# Designing a nanobody against a YlxR family protein

A tryptophan closes the chain of this target, a YlxR family protein from Mycoplasmatota. It belongs to a binding site built from loops, short strands and part of a helix. Every structure and outcome here is a model's prediction, and none has been measured.

Target sequence: MMKIENSITRKCVYTNQILPIDSLLRINKDKNNIIKVDWNLQLKGRGAYLIKDKNIILQALSKKIINKAFRMNVDKTIYNEIIKEVENYGW

Starting nanobody: QVQLVESGGGLVRPGGSLRLSCAASGSSLRIIIAGWYRQAPGKQRELVARITSDGSTAYADSVKGRFTISRDNAKNAVYLQMNSLKPEDTAVYYCNALIFAAGVSRYWGQGTQVTVSS

Predicted starting complex, target first:
């Protein structure tokens, strides 16, 4: 949609909105299925993206969006860790 | 239902300043991401500035240091302060916003003309 920007875009897995990558939060799954938030876009692996907005991210996590995005069962402790990171970000 | 209304355009001499405003009208809405885009006659619409809900900004190289985007969440408004205006800044300026209301949707304003001329 935003082809008038010279920037990389991705789809938010929760809302389906297509946004520039600097407007998205990246969640990374590495080759060992370790899942972490990729704040600086530096991790190697498969990415799932969410609109970089506190309320939308927390809502998506409450609906287990990461399970859907990576087609795997993600442990509750991983969700709790990610939720704490999101809540502690400087919004 | 939800509408974006731009204001603040006009005619200004080179070196002058203008402040554009964009207000989102509607009840129970929140701006997620907003931006200003511009289109000169015969050219493609281009990003001027963007601001996210965490306050992060992005600018086109041609306006860095001269334009400042800001937002007022209490008023559901987005602003573009344009300083040191050049004839090359002449364009129709459009507000765009991703808004949460009943769902998440993107809206465009109708545009406001900015003309920079001697």

Numbering runs sequentially along each chain, with no antibody scheme. Target residues are always marked as such, and all others belong to the binder.

At the start, R30 and I32 in CDR1 meet target D53, while I33 rests on target L19. In CDR2, R50 pairs with target E5 and D22, and D54 reaches target K52, Y89 and the terminal W91. L98 and V104 in CDR3 lie along target Q17. Each design is made from the template, meaning the best sequence so far, and compared with it.

## 1. I32L+L98Y

How does the complex respond to I32L+L98Y?

The predicted effect is strongly negative. L32 keeps target D53 but trades target I56 for I51. Y98 stays on target L19 and loses Q17, while I33 picks up target S23. Both new side chains are reshaped and may fit less snugly, though their effects cannot be separated. The template stands.

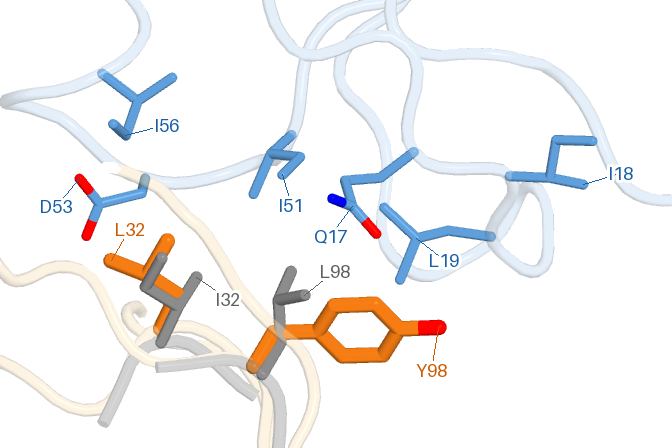
I32L+L98Y near target Q17, L19, I51, D53 and I56, with old side chains gray, new ones orange and target residues blue. These views use one predicted model apiece and draw its polar contacts as dashes; the text goes by what most predictions agree on, which may be fewer bonds.

## 2. A34G+L98V+A101I

What follows from A34G+L98V+A101I?

This design underperforms in silico and is set aside. V98 loses target Q17 and only grazes L19, suggesting that valine is too short. Positions 34 and 101 make no lasting contact before or after. New contacts from Y37, V104 and W108, to target E5, T15 and I4 respectively, evidently do not compensate.

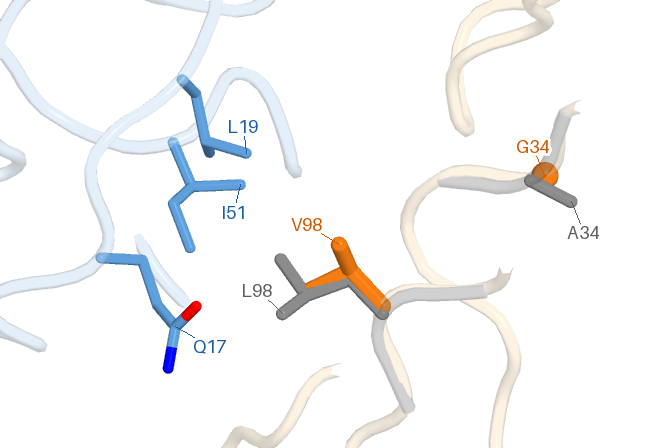
L98V and A34G, shown with target Q17, L19 and I51.

## 3. R30H+R50N

What happens when R30H+R50N replaces two arginines?

The changes are predicted to destabilize the complex severely, and no reliable pose emerges. In the template, which stays, R30 forms a salt bridge with target D53. R50 bridges to target E5 and D22, lies against P20 and hydrogen-bonds to S23. Shorter, largely uncharged side chains probably cannot serve these acidic patches.

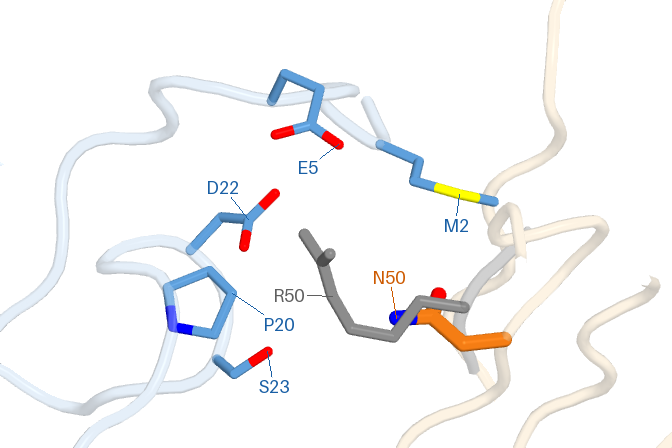
R50N beside target E5, P20, D22 and S23.

## 4. I32P+S53R+V104P

How does I32P+S53R+V104P compare?

It underperforms badly in silico and is dropped. P32 retains target D53 and I56 and adds I51. R53 forms a salt bridge with target D53 but gives up serine's hydrogen bond to the target K52 backbone. P104 loses the backbone hydrogen bond to target Q17 and hardly reaches that residue. Proline lacks an amide hydrogen and restricts loop shape, which may outweigh the gains, including F100's new contacts with target T15 and I51.

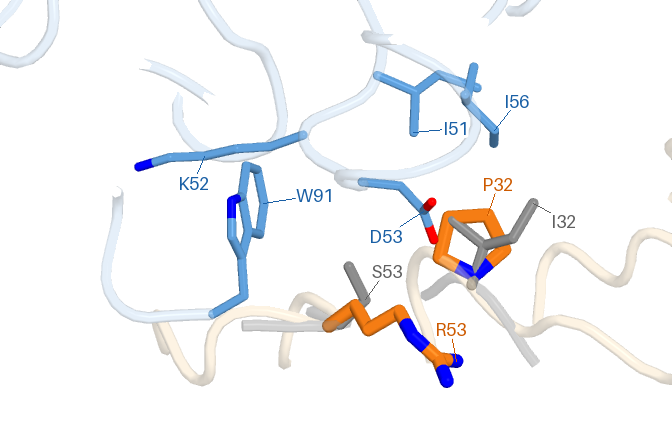
I32P and S53R among target I51, K52, D53 and I56.

## 5. I32Y+L98T+V104Y

What is the effect of I32Y+L98T+V104Y?

The prediction is sharply negative, and the binder cannot be placed with confidence. The template, which is kept, sets I32 against target D53 and I56, L98 against target Q17 and L19, and V104 against target Q17. Tyrosines may crowd these spots, while threonine offers less nonpolar surface than leucine.

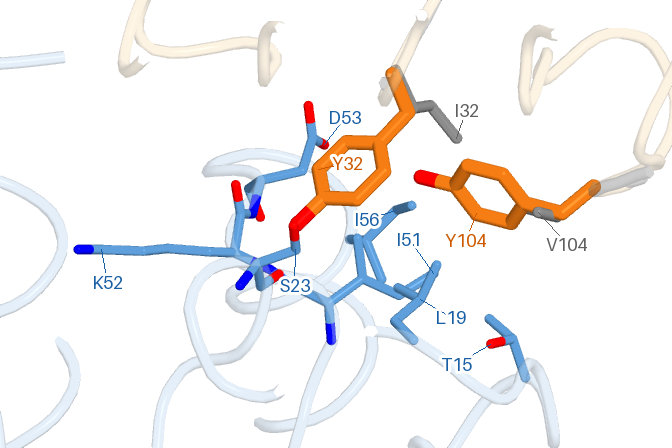
V104Y and I32Y laid onto the template's pose, near target T15, L19, D53 and I56.

## 6. I33M+R50L+R106H

Where does I33M+R50L+R106H lead?

Major destabilization is predicted, so the template stays. The pose shifts, and L50 merely brushes target S23, with arginine's salt bridges gone. M33 keeps target L19 and adds S23, while H106 is as loosely engaged as R106 was. The lost charge pairing at position 50 is the likeliest cause.

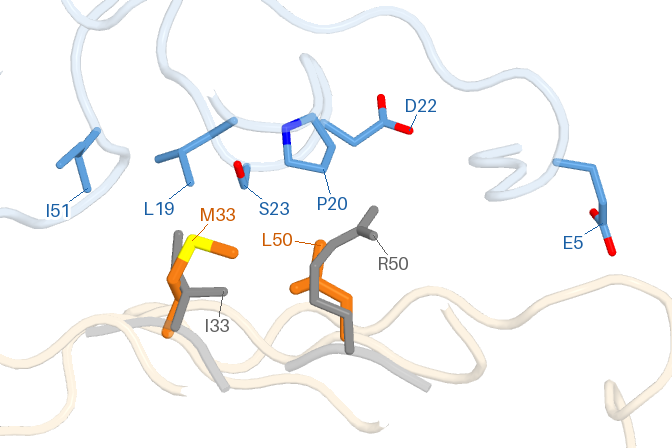
R50L and I33M with target E5, L19, P20, D22 and S23.

## 7. A58N+A102G+R106E

How does A58N+A102G+R106E fare?

It outperforms the template in silico. A58 only skimmed target D22, whereas the amide of N58 hydrogen-bonds to it. R106 hovered by target I18 and L19, whereas E106 hydrogen-bonds to the backbone of target M1, which Y37 now also touches. Position 102 stays out of contact. Turning loose contacts into polar bonds plausibly helps, though no change is tested alone. This becomes the template.

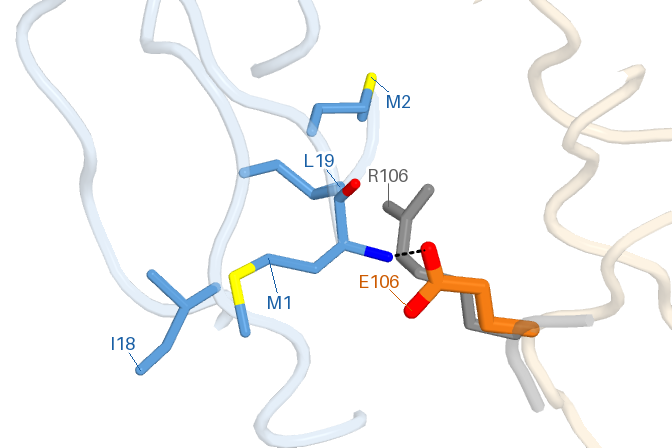
R106E near target M1, M2, I18 and L19.

## 8. I32P+D54N+E106R

What does I32P+D54N+E106R do to the complex?

Its predicted effect is large and negative, and it is not carried forward. P32 preserves the contacts with target D53 and I56. N54 keeps target W91 but loses the salt bridge to K52 and its hold on Y89. R106 and Y37 both let go of target M1, and T52 leaves target S23. V104 gains target T15 and I56, but the lost polar links probably matter more.

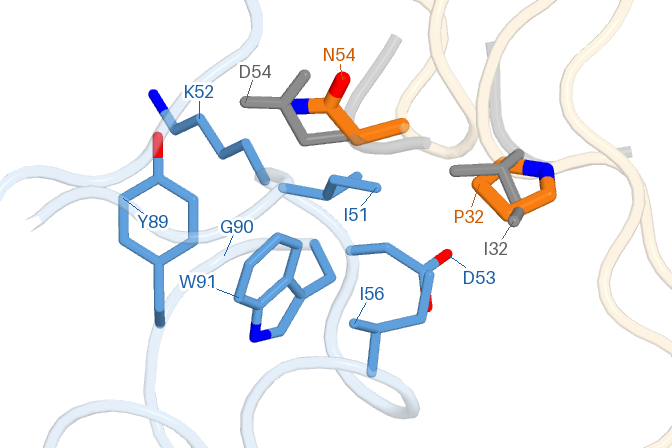
D54N and I32P with target K52, D53, I56, Y89 and W91.

## 9. R50T+S53D+L98F

What comes of R50T+S53D+L98F?

The design falls far short in silico, with no dependable pose, so the template remains. Threonine cannot reproduce R50's salt bridge to target D22. S53 hydrogen-bonds to target D53, which an aspartate would be expected to repel. Phenylalanine may also suit target Q17 and L19 less well than L98 does.

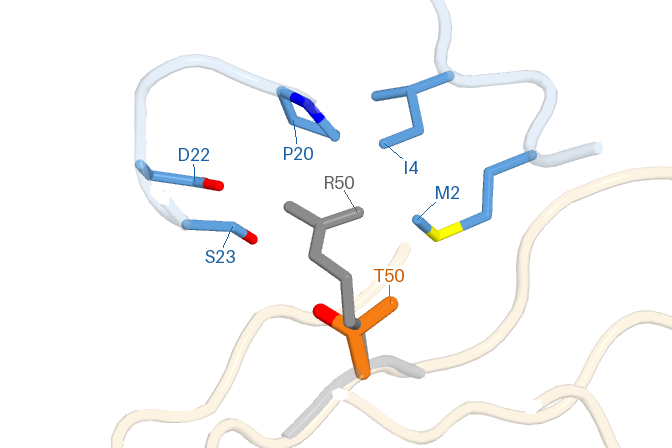
R50T laid onto the template's pose, beside target P20, D22 and S23.

## 10. I31L+T52L+A101I

How is the complex affected by I31L+T52L+A101I?

These changes are predicted to stabilize it. L52 rests on target S23 as threonine did, and V104 gains target T15. Positions 31 and 101 have no persistent contact before or after. More nonpolar surface at position 52 or a subtle change in loop shape could help, but the contacts explain little. All three changes enter the template.

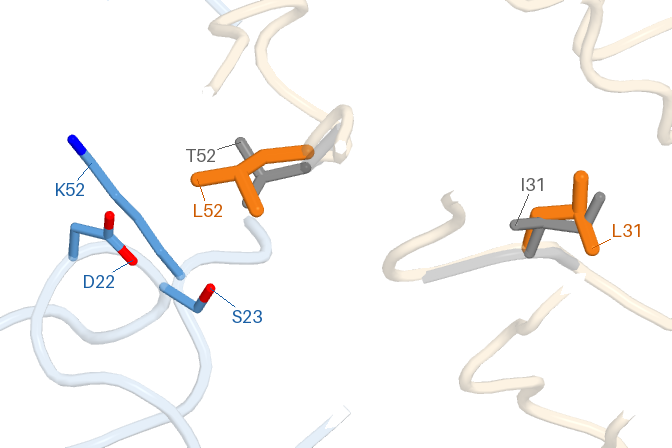
T52L and I31L, shown with target D22, S23 and K52.

## 11. L52I+A97L

What results from L52I+A97L?

The predicted effect is positive. I52 keeps target S23 and adds K52, so its branching may suit the nonpolar stem of that lysine. S53 settles against target D53 while losing its hydrogen bond to the target K52 backbone. L97 gives up alanine's faint contact with target M1, so any contribution from it is presumably indirect. The pair is carried forward.

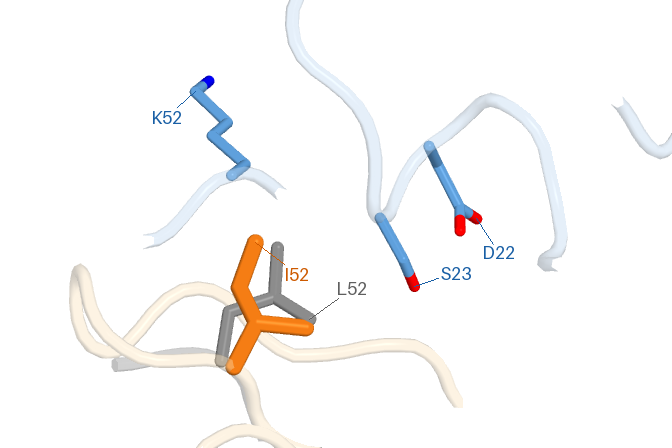
L52I beside target D22, S23 and K52.

## 12. S53G+N58E+N96L

How does S53G+N58E+N96L measure up?

It underperforms by a wide margin in silico and is discarded. The binder adopts a different pose. G53 leaves target D53 and drifts near T15 and Q17, E58 exchanges target D22 for a salt bridge with K63, and L96 loses target M1. Glycine has no hydroxyl to offer, and glutamate would likely repel target D22, so either could disfavor the former pose.

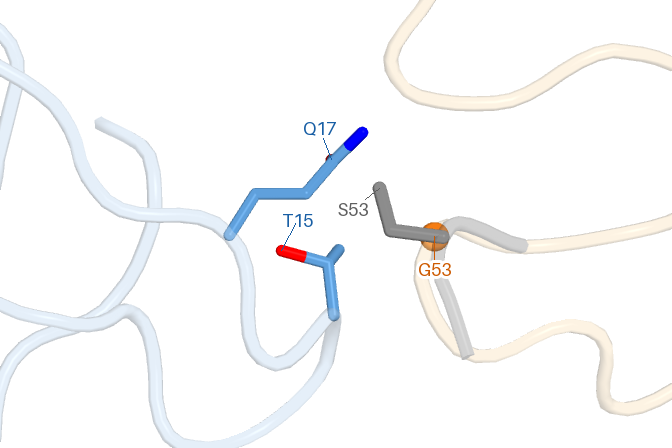
S53G near target T15 and Q17, with the template binder laid onto the new pose.

## 13. D54N+N96L+S105Q

What is the outcome of D54N+N96L+S105Q?

The set is predicted to destabilize the complex greatly, leaving no trustworthy pose, and the template is retained. There, D54 engages target K52, Y89 and W91, N96 touches target M1, and S105 has no lasting partner. Asparagine at position 54 resembles aspartate in shape but lacks its charge. As in design 8, the salt bridge to target K52 may be the important loss.

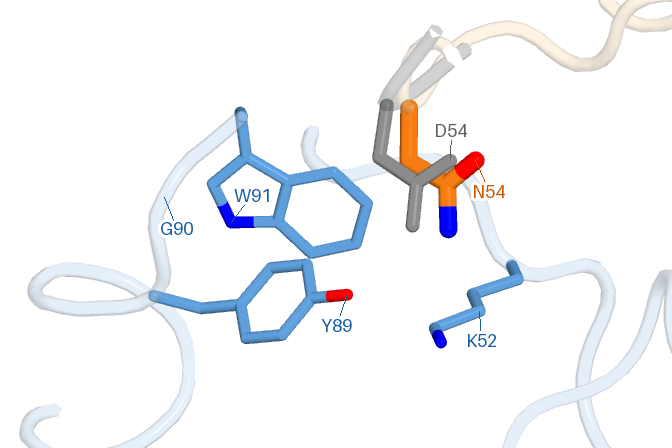
D54N laid onto the template's pose, among target K52, Y89, G90 and W91.

## 14. R50Q+S53W+L98M

What does the model make of R50Q+S53W+L98M?

The predicted effect is heavily negative, with the binder's placement uncertain, and the template holds. Glutamine can hydrogen-bond but cannot replace R50's charge beside target D22. Tryptophan may be too bulky where S53 meets target D53. Methionine in place of L98, against target L19, seems milder but cannot be judged separately.

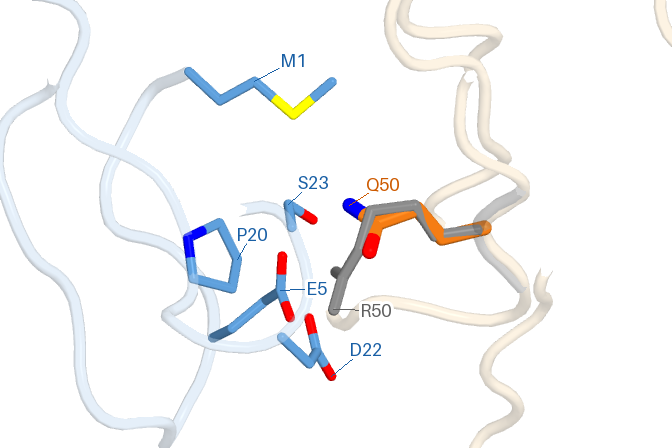
R50Q laid onto the template's pose, near target P20, D22 and S23.

## 15. I52F+F100W

What happens with the larger side chains of I52F+F100W?

The design substantially underperforms in silico and is not kept. F52 holds target S23 but trades K52 for D22. W100 reaches target I56, where F100 had no regular contact. Other contacts rearrange too: I33 moves from target L19 to S23, R50 loses its hydrogen bond to target S23, and S53 regains the target K52 backbone but sits less closely against D53. The added bulk may disturb the neighboring fit.

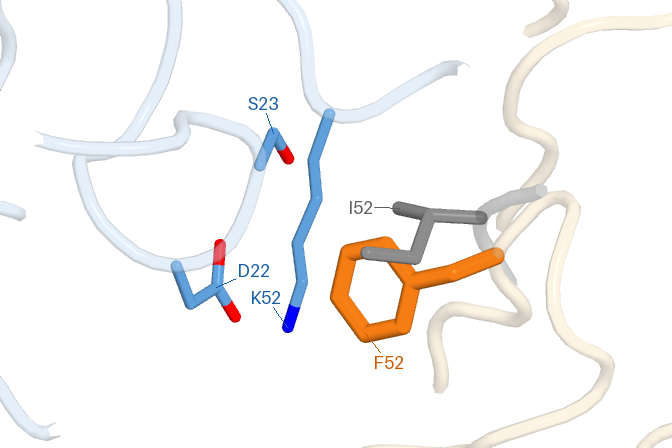
I52F beside target D22, S23 and K52.

## 16. N58G+E106R

How does N58G+E106R perform?

Marked destabilization is predicted, so the template is unchanged. G58 loses the hydrogen bond to target D22, and R106 leaves target M1 to hydrogen-bond with the I18 backbone. The pose shifts, and R50 comes away from target P20. This supports the idea that N58, E106 or both contribute to the gain in design 7.

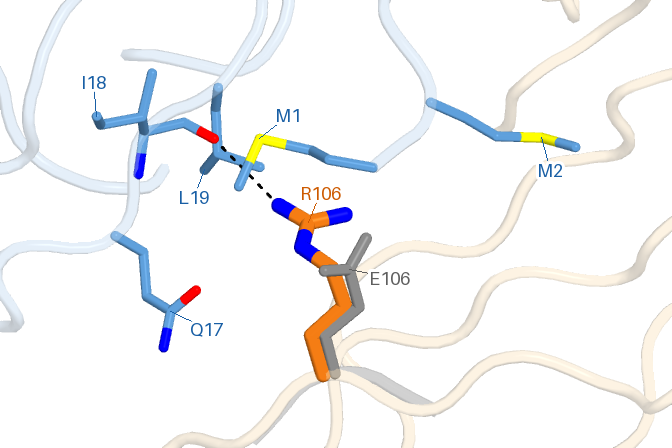
E106R with target M1, M2, Q17, I18 and L19.

## 17. R50V+S53Q

What follows from R50V+S53Q?

The predicted effect is plainly negative, and the changes are not adopted. V50 abandons target P20, D22 and S23 and only skims I4. Q53 leaves target D53 to hydrogen-bond with the backbone of target S23 and K52. In the shifted pose, R30, I32 and I52 lose target N55, D53 and K52 respectively. Glutamine's new bonds may partly cushion the loss of arginine.

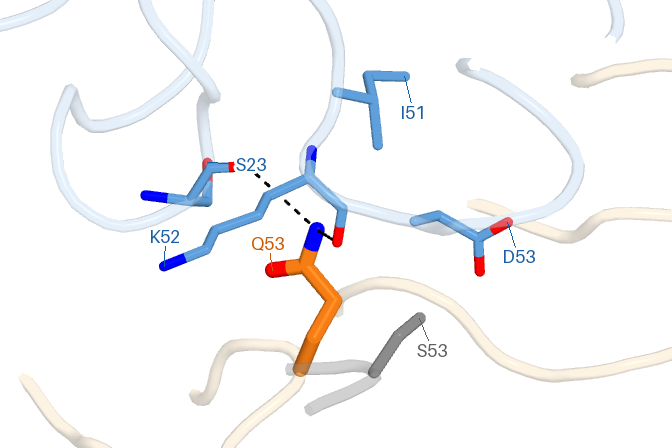
S53Q among target S23, I51, K52 and D53.

## The resulting nanobody

Design 11 is the best overall. It far outperforms the start in silico, and its predicted interface is confident. It carries I31L+T52I+A58N+A97L+A101I+A102G+R106E.

Final sequence: QVQLVESGGGLVRPGGSLRLSCAASGSSLRLIIAGWYRQAPGKQRELVARIISDGSTNYADSVKGRFTISRDNAKNAVYLQMNSLKPEDTAVYYCNLLIFIGGVSEYWGQGTQVTVSS

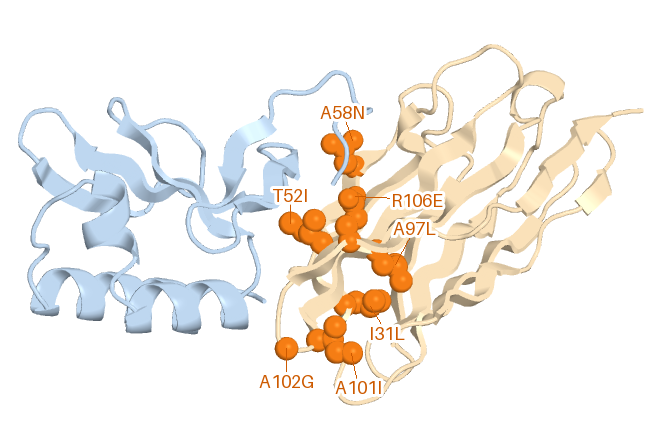
The final complex, with the target pale blue, the binder pale orange and side chains that differ from the start as orange spheres.

## What this target wants from a binder

The predictions favor complementary charges: R50 at target D22, R30 at target D53, and D54 at target K52, next to Y89 and W91. Every design replacing one of these underperforms, although always with other changes alongside. Neutral polar side chains suit the acidic patches too, with N58 at target D22 and the small S53 at target D53.

Medium aliphatic side chains are favored for packing: I32 at target I56, I33 and L98 at target L19, and I52 at target S23 and K52. V104 lies on target T15 and Q17 and bonds to the latter through its backbone. At the target's N-terminus, E106 and N96 meet M1, while framework residues W108 and Y37 cover M2 and I4.

The predictions argue against neutralizing the salt bridges, placing acids at 53 or 58, and returning 106 to arginine. Proline at 32 or 104, and aromatic rings at 32, 52, 53, 98 or 104, appear only in underperforming designs. Since all changes come in groups, these patterns are better supported than a verdict on any single substitution.